A nanobody against the helical face of a DUF4325 protein

The surface this nanobody covers is an almost entirely helical face of a bacterial DUF4325 domain-containing protein, where a phenylalanine and several aliphatic side chains lie among charged and polar ones. All structures and binding effects described here are computed predictions, and none has been measured at the bench.

Target sequence: MLIKVKSLVGTSVSSRKDGRKLRRKILDTLANSQESVIVDFGGMEIASVSFLDEGIALLLEDITIEEMGKKVKVINIDELDRKLLNFITLSRKKERDTLQQGE

Starting nanobody: QVQLQESGGGLVQAGGSLRLSCAGSGRTSSILGMAWFRQAPGKEREFVSSILFSDGTTVYRDSVKGRFTIARDNAANAVYLQMNSLKPEDTAVYYCAALARGDMELYWGQGTQVTVSS

Computed backbone of the complex, before any changes:
């Protein structure tokens, strides 16, 4: 299942509102088909840290990082944004794990 | 709301070592982790290393593994990057970045020049 981010939110995004639209679409797609989702950043100029966090990294509120790695594939994202997304996602995963371990 | 100050850059011969430091000020209690990036002339900025404050997990770019070490100085709300066995290809401006809870934005320092001569 392919989600073209440009078609969903436009060419340049910096808002968490646009990130929530993306995250909602990903979750709805996963709920409806059990198939993996391809999130295509083709044609995008800038994906802010806030957008990447709200749209992709916050999926960890609903799925595990293992499920994310298997079911959510991000393509056509530049190398810096991919590294930023990875840093944000790992930061959220580890913070959650620490809270779960500390109770 | 987080300000970052890098230091420790300079000129060093290949095979040498440098230690970069990055000190945070402002709302440092909101920092989830810190990272080092670098940018050589005519190239894109690239990831070097990161450390998460929650449990100390570190990540390194493959080309620097075994040569660079990132560590947190808890007493100073700072991180440092120990760079050993430096190579000319490590020449770049090195930037510190901090990821802050709340707005989930990266805050960047102004950069420090590292030059490795052959």
């Amino acid at each position: 299942m392919l989600i073209k981010v440009k078609s969903l939110v436009g060419t340049s995004v910096s808002s968490r509102k646009d990130g929530r639209k993306l995250r909602r679409k990903i979750l709805d797609t996963l709920a409806n088909s059990q198939e993996s989702v391809i999130v295509d950043f083709g044609g995008m100029e800038i994906a802010s840290v806030s957008f990447l966090d709200e749209g992709i990294a916050l999926l960890l509120e609903d799925i595990t990082i293992e499920e994310m790695g298997k079911k959510v594939k991000v393509i056509n994202i530049d190398e810096l944004d991919r590294k930023l997304l990875n840093f944000i996602t790992l930061s959220r995963k580890k913070e959650r794990d620490t809270l779960q371990q500390g109770e | 709301q987080v300000q970052l100050q890098e230091s420790g850059g300079g000129l060093v011969q290949a095979g040498g070592s440098l230690r970069l430091s990055c000190a945070g000020s402002g709302r440092t209690s909101s920092i989830l982790g810190m990272a080092w990036f670098r940018q050589a002339p005519g190239k894109e900025r690239e990831f070097v290393s990161s450390i998460l404050f929650s449990d100390g997990t570190t990540v390194y770019r493959d080309s620097v593994k075994g040569r660079f070490t990132i560590a947190r100085d808890n007493a100073a709300n700072a991180v440092y990057l120990q760079m050993n066995s430096l190579k000319p290809e490590d020449t770049a401006v090195y930037y510190c970045a901090a990821l802050a809870r709340g707005d989930m934005e990266l805050y960047w320092g102004q950069g420090t020049q590292v030059t490795v001569s052959s």

At the outset, nanobody residues from all three CDR loops meet target F87, while the framework rests against target L80 and K83. Every mutation is in the nanobody, and each mutant is compared with the baseline, the best design so far, which changes only where stated.

The first mutant, A35→Q/R101→Y, replaces a CDR1 alanine lying against target F87 and a CDR3 arginine that forms a salt bridge with target E95. It is predicted to bind less tightly than the baseline. No reliable pose emerges, so crowding at F87 and loss of the charge pair are both possible causes.

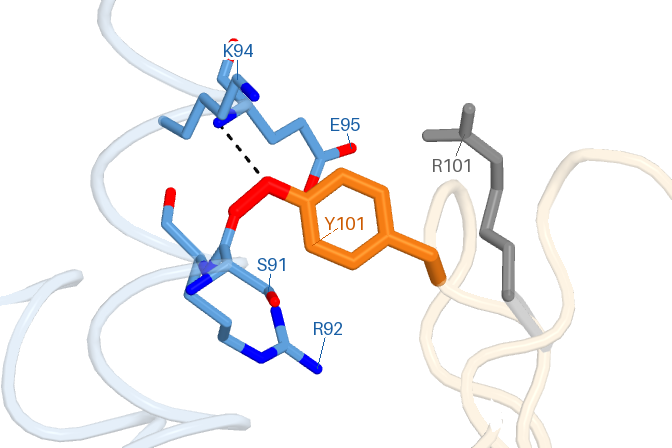
R101→Y near target S91, R92, K94 and E95, with the old side chain gray, the new one orange and target residues blue. In every panel, a dashed line is a polar contact in that particular model; some don't hold up in repeat predictions, and the text doesn't count them.

S50→A removes the hydroxyl from the nanobody's own S50, a CDR2 residue touching target F87. Predicted affinity goes down. The mutant cannot be placed with confidence, though the hydroxyl may help hold this part of the nanobody in shape.

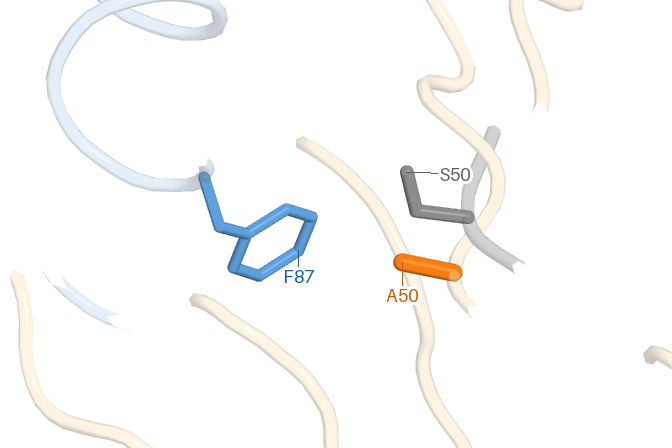
S50→A beside target F87.

S54→H puts an imidazole ring in place of a CDR2 serine that grazes target K94. Modelled affinity falls. The binding geometry is uncertain, and so marginal an original contact does not explain the loss.

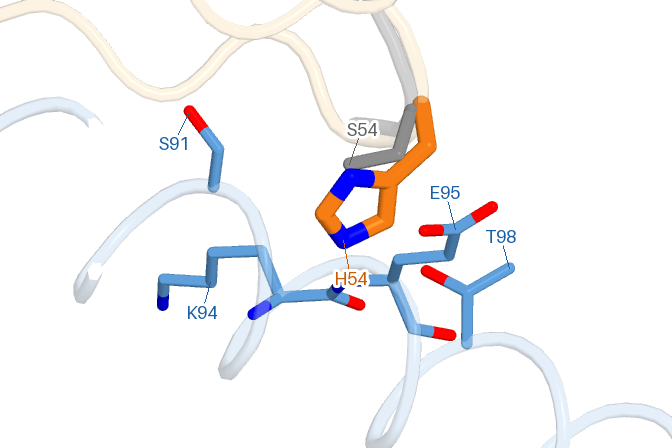
S54→H, superimposed on the baseline pose, near target S91, K94, E95 and T98.

E105→Q neutralizes a CDR3 glutamate that hydrogen-bonds to target S50. This yields a nanobody expected to grip about as firmly as the baseline. The glutamine keeps no persistent contact, suggesting that the hydrogen bond contributes little here.

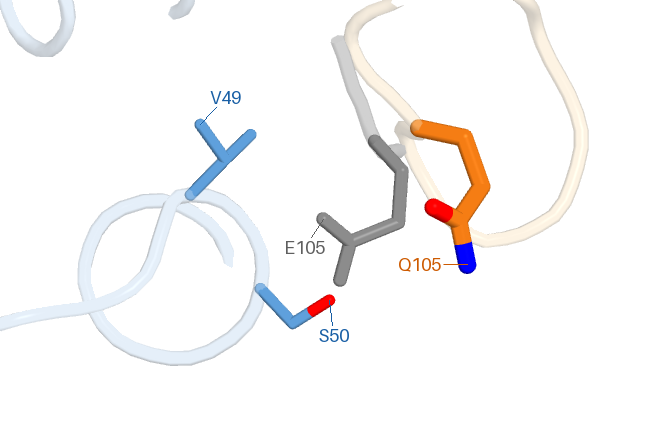
E105→Q beside target V49 and S50.

T57→S takes a methyl group from a CDR2 threonine in light contact with target L90 and K94. The computed association is weaker. No dependable pose shows why, but serine offers less nonpolar surface to these neighbours.

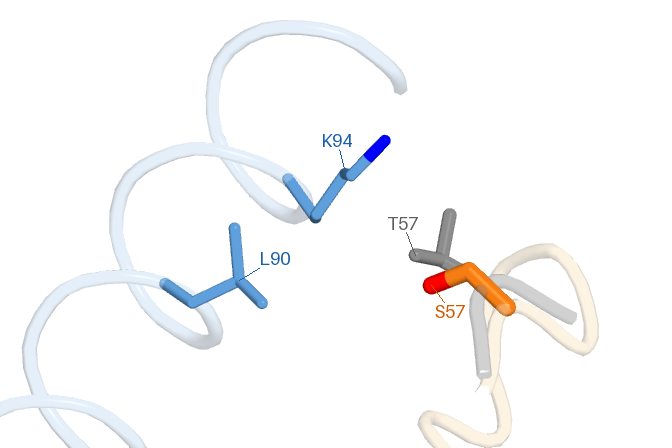
T57→S beside target L90 and K94.

S54→D/V59→Y changes the serine near target K94 and a CDR2 valine with no lasting target contact. The mutant is predicted to bind less tightly. Although aspartate might pair with the lysine, the complex is poorly defined, and the two effects cannot be separated.

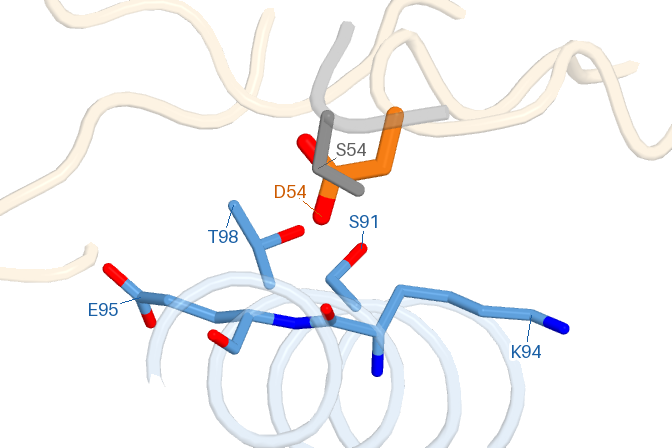
S54→D near target S91, K94, E95 and T98.

D103→E/E105→Q lengthens a CDR3 aspartate that has a backbone hydrogen bond with target R16, and again neutralizes the partner of target S50. Predicted affinity drops, and no clear pose remains. Since E105→Q alone is tolerated, the longer residue at 103, or the combination, is probably responsible.

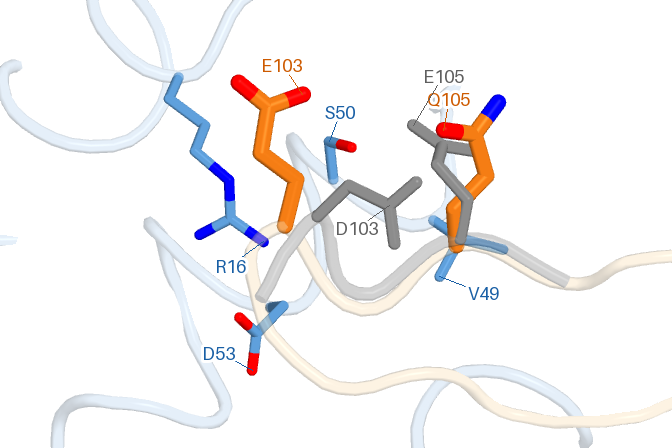
D103→E/E105→Q, superimposed on the baseline pose, near target R16, V49, S50 and D53.

M104→I replaces a flexible CDR3 methionine that lies against target D53 and R92. Modelled affinity falls. The new contacts are unresolved, but branching next to the backbone may suit this loop position poorly.

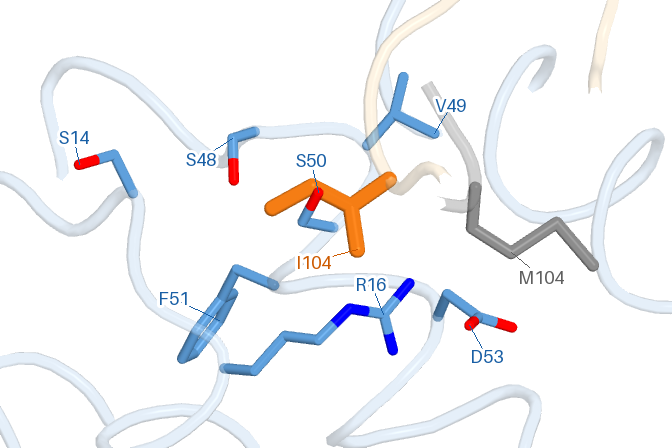
M104→I, superimposed on the baseline pose, near target R16, V49, S50 and D53.

M104→W exchanges the same methionine, beside target D53 and R92, for a broad indole ring. The resulting nanobody is expected to grip far more firmly and becomes the baseline. W104 lies against target S91, R92 and E95 and makes a backbone hydrogen bond with target R16, which also gains a salt bridge from nanobody E105. The ring probably covers the aliphatic stems of the charged helix residues while settling CDR3 against R16.

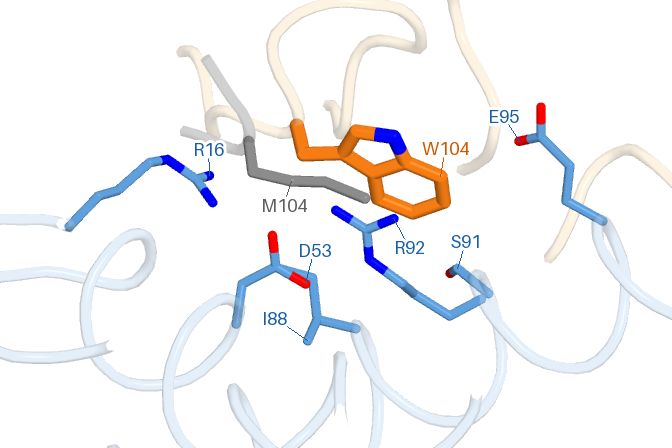
M104→W among target R16, D53, I88, S91, R92 and E95.

D55→F replaces a CDR2 aspartate that now both touches target K94 and forms a salt bridge with it. The computed association is weaker. Phenylalanine still lies along the lysine but cannot pair with its charge. That loss apparently outweighs any relief from nanobody E44 no longer sitting near the like-charged target D78.

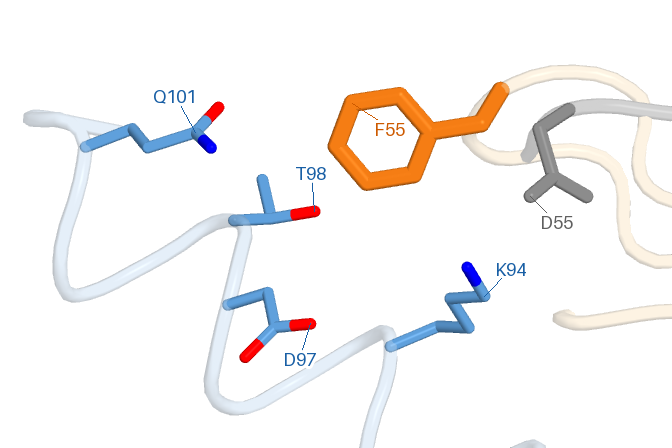
D55→F near target K94, D97, T98 and Q101.

D55→Q/R101→Q substitutes neutral amides for the salt-bridge partners of target K94 and E95. The mutant is predicted to bind far less tightly, and it has no trustworthy pose. These neighbouring charge pairs may together fix the nanobody's position on the helix, although their separate shares are unknown.

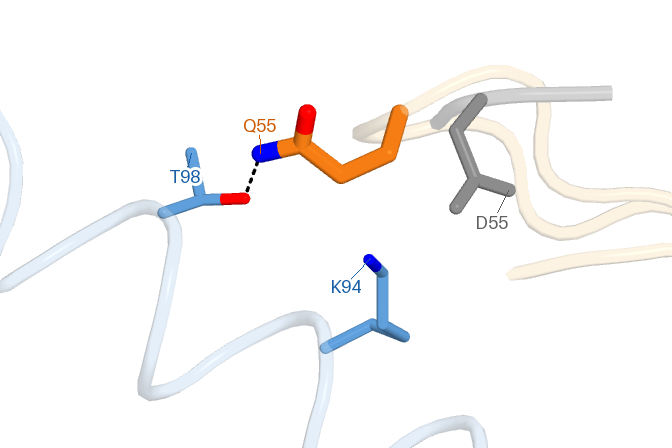
D55→Q near target K94 and T98.

L52→I shifts the branch point of a CDR2 side chain resting on target F87, L90 and S91. Predicted affinity goes up, and the mutation joins W104 in the baseline. Isoleucine keeps those contacts and also reaches target K94, which suggests a closer fit from a side chain of the same size.

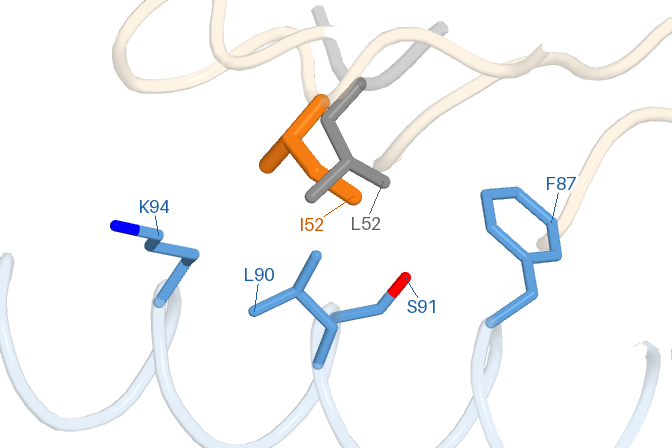
L52→I against target F87, L90, S91 and K94.

A35→V/T57→Y enlarges both the alanine on target F87 and the threonine that skims target L90 and K94. Modelled affinity rises, and both mutations are carried forward. V35 stays on F87 and Y57 lies fully against L90 and K94, although nanobody L106 loses its contact with F87. Added nonpolar coverage is a plausible reason, but neither mutation can be credited alone.

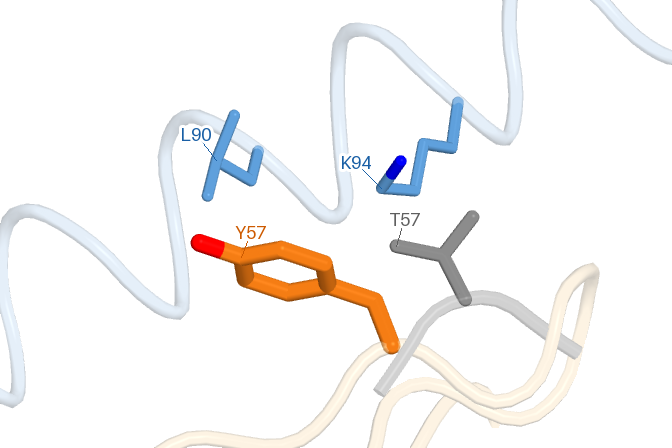
T57→Y beside target L90 and K94.

I51→T/E105→D alters a CDR2 isoleucine at the fringe of target F87 and shortens the glutamate linked to target R16 and S50. This gives a nanobody expected to grip about as firmly, so the baseline stands. T51 remains peripheral, while D105 keeps the hydrogen bond to target S50 but loses the salt bridge, which therefore seems dispensable.

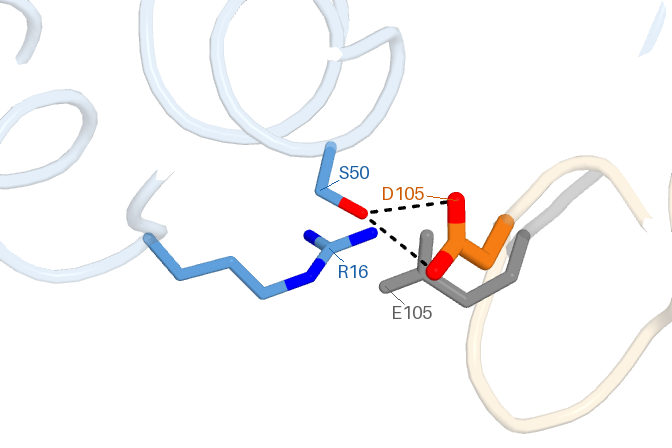
E105→D near target R16 and S50.

W104→S puts a small polar residue in place of the tryptophan that covers target S91, R92 and E95 and hydrogen-bonds to target R16. The computed association is far weaker. Serine hydrogen-bonds to target R16, D53 and the backbone of target S50, but the ring's packing is gone, and nanobody D103 and E105 lose their links to R16. New polar bonds apparently cannot replace a large ring that also supports the loop.

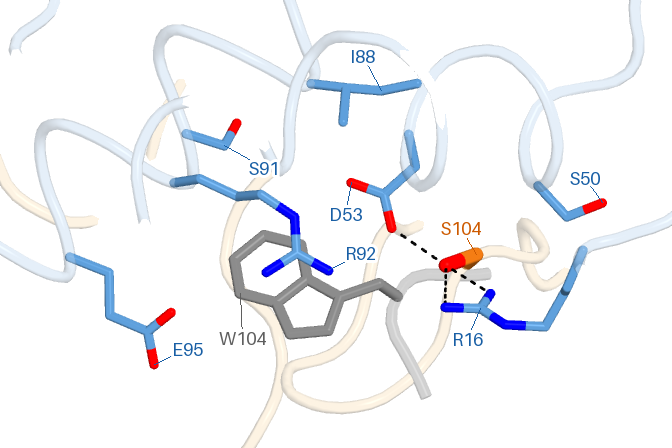
W104→S among target R16, S50, D53, S91, R92 and E95.

L32→R/V35→Y changes a CDR1 leucine that brushes target E95 and the valine on target F87. The mutant is predicted to bind far less tightly, with no well-defined complex. Tyrosine may be too large for the space beside F87, as glutamine may be, but neither is tested alone and the arginine could contribute.

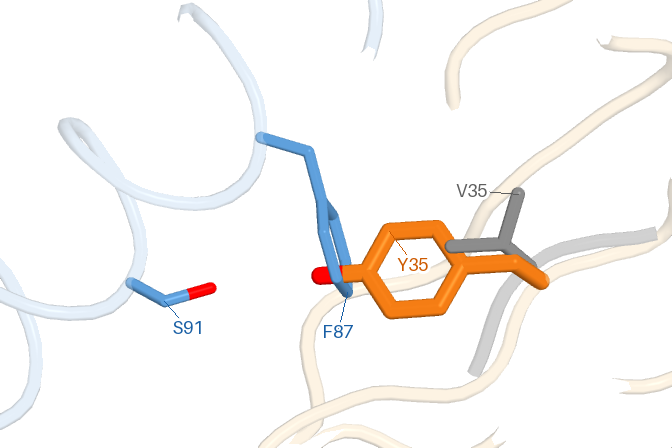
V35→Y, superimposed on the baseline pose, near target F87 and S91.

V59→Y, this time alone, enlarges a valine that now just reaches target K83. Predicted affinity stays about the same, and the mutation is not kept. The tyrosine settles against K83, and framework F47 gains contacts with target L80 and L84. Why this extra packing brings no benefit is unclear.

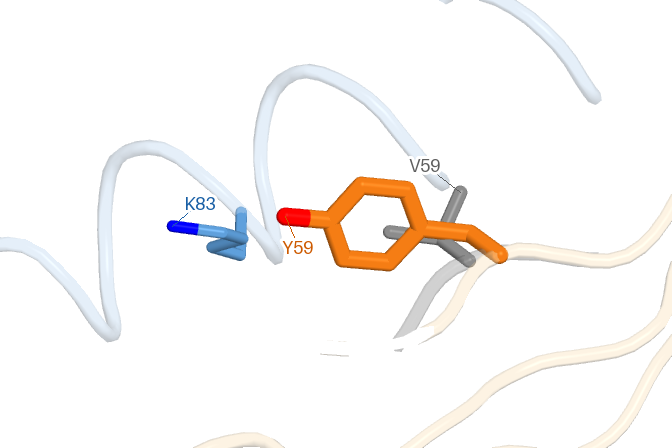
V59→Y beside target K83.

M34→F makes an aromatic residue of a CDR1 methionine in glancing contact with target F87. Modelled affinity holds steady, and the baseline keeps methionine. Phenylalanine is equally marginal to the interface, which probably explains the indifference.

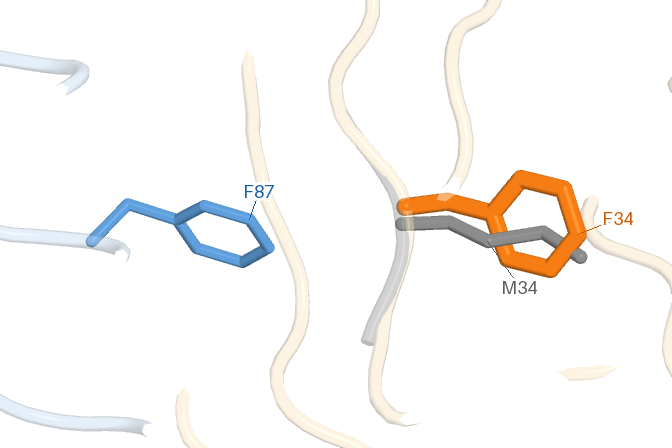
M34→F near target F87.

I52→E/Y57→S makes polar substitutions for the isoleucine on target F87, L90 and K94 and the tyrosine on target L90 and K94. The resulting nanobody is expected to grip less firmly. E52 touches F87 and hydrogen-bonds to target S91, and S57 hydrogen-bonds to K94, but neither covers L90. The lost hydrophobic packing is a likely cause, though it cannot be assigned to one mutation.

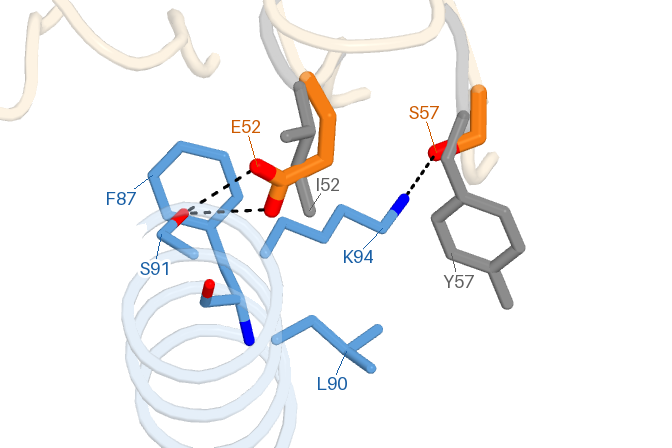
I52→E/Y57→S near target F87, L90, S91 and K94.

The best design overall carries A35→V/L52→I/T57→Y/M104→W. It has a confidently modelled interface and is predicted to bind far more tightly than the starting nanobody.

Final sequence: QVQLQESGGGLVQAGGSLRLSCAGSGRTSSILGMVWFRQAPGKEREFVSSIIFSDGYTVYRDSVKGRFTIARDNAANAVYLQMNSLKPEDTAVYYCAALARGDWELYWGQGTQVTVSS

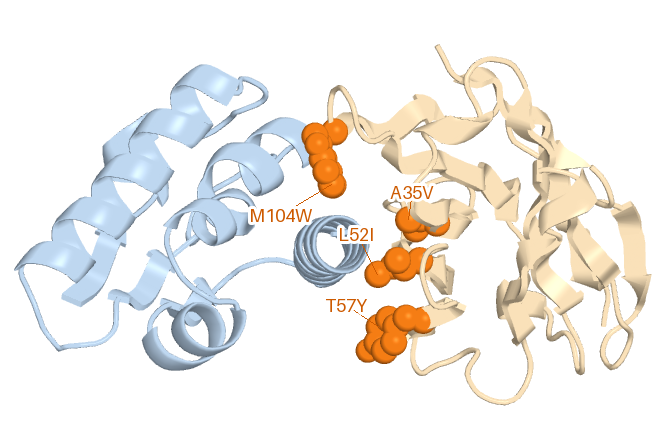
The final complex, with the target pale blue, the nanobody pale orange and the side chains that differ from the start as orange spheres.

Against this target, the predictions favor broad, well-fitted coverage of the helix running from F87 to E95. The clearest preference is for tryptophan at nanobody position 104, over target S91, R92 and E95. Around target F87, L90 and K94, they favor isoleucine at nanobody position 52, serine at 50, and a compact valine at 35 together with tyrosine at 57. They also favor keeping nanobody D55 and R101 opposite the complementary charges of target K94 and E95, and leaving nanobody S54 and D103 alone. Nanobody positions 34, 51, 59 and 105 can accept some change without predicted gain. The changes to avoid, by these predictions, are a small or β-branched residue at 104, removal of the charge pairs on the helix, probably a bulky residue at 35, and trading hydrophobic packing for hydrogen bonds.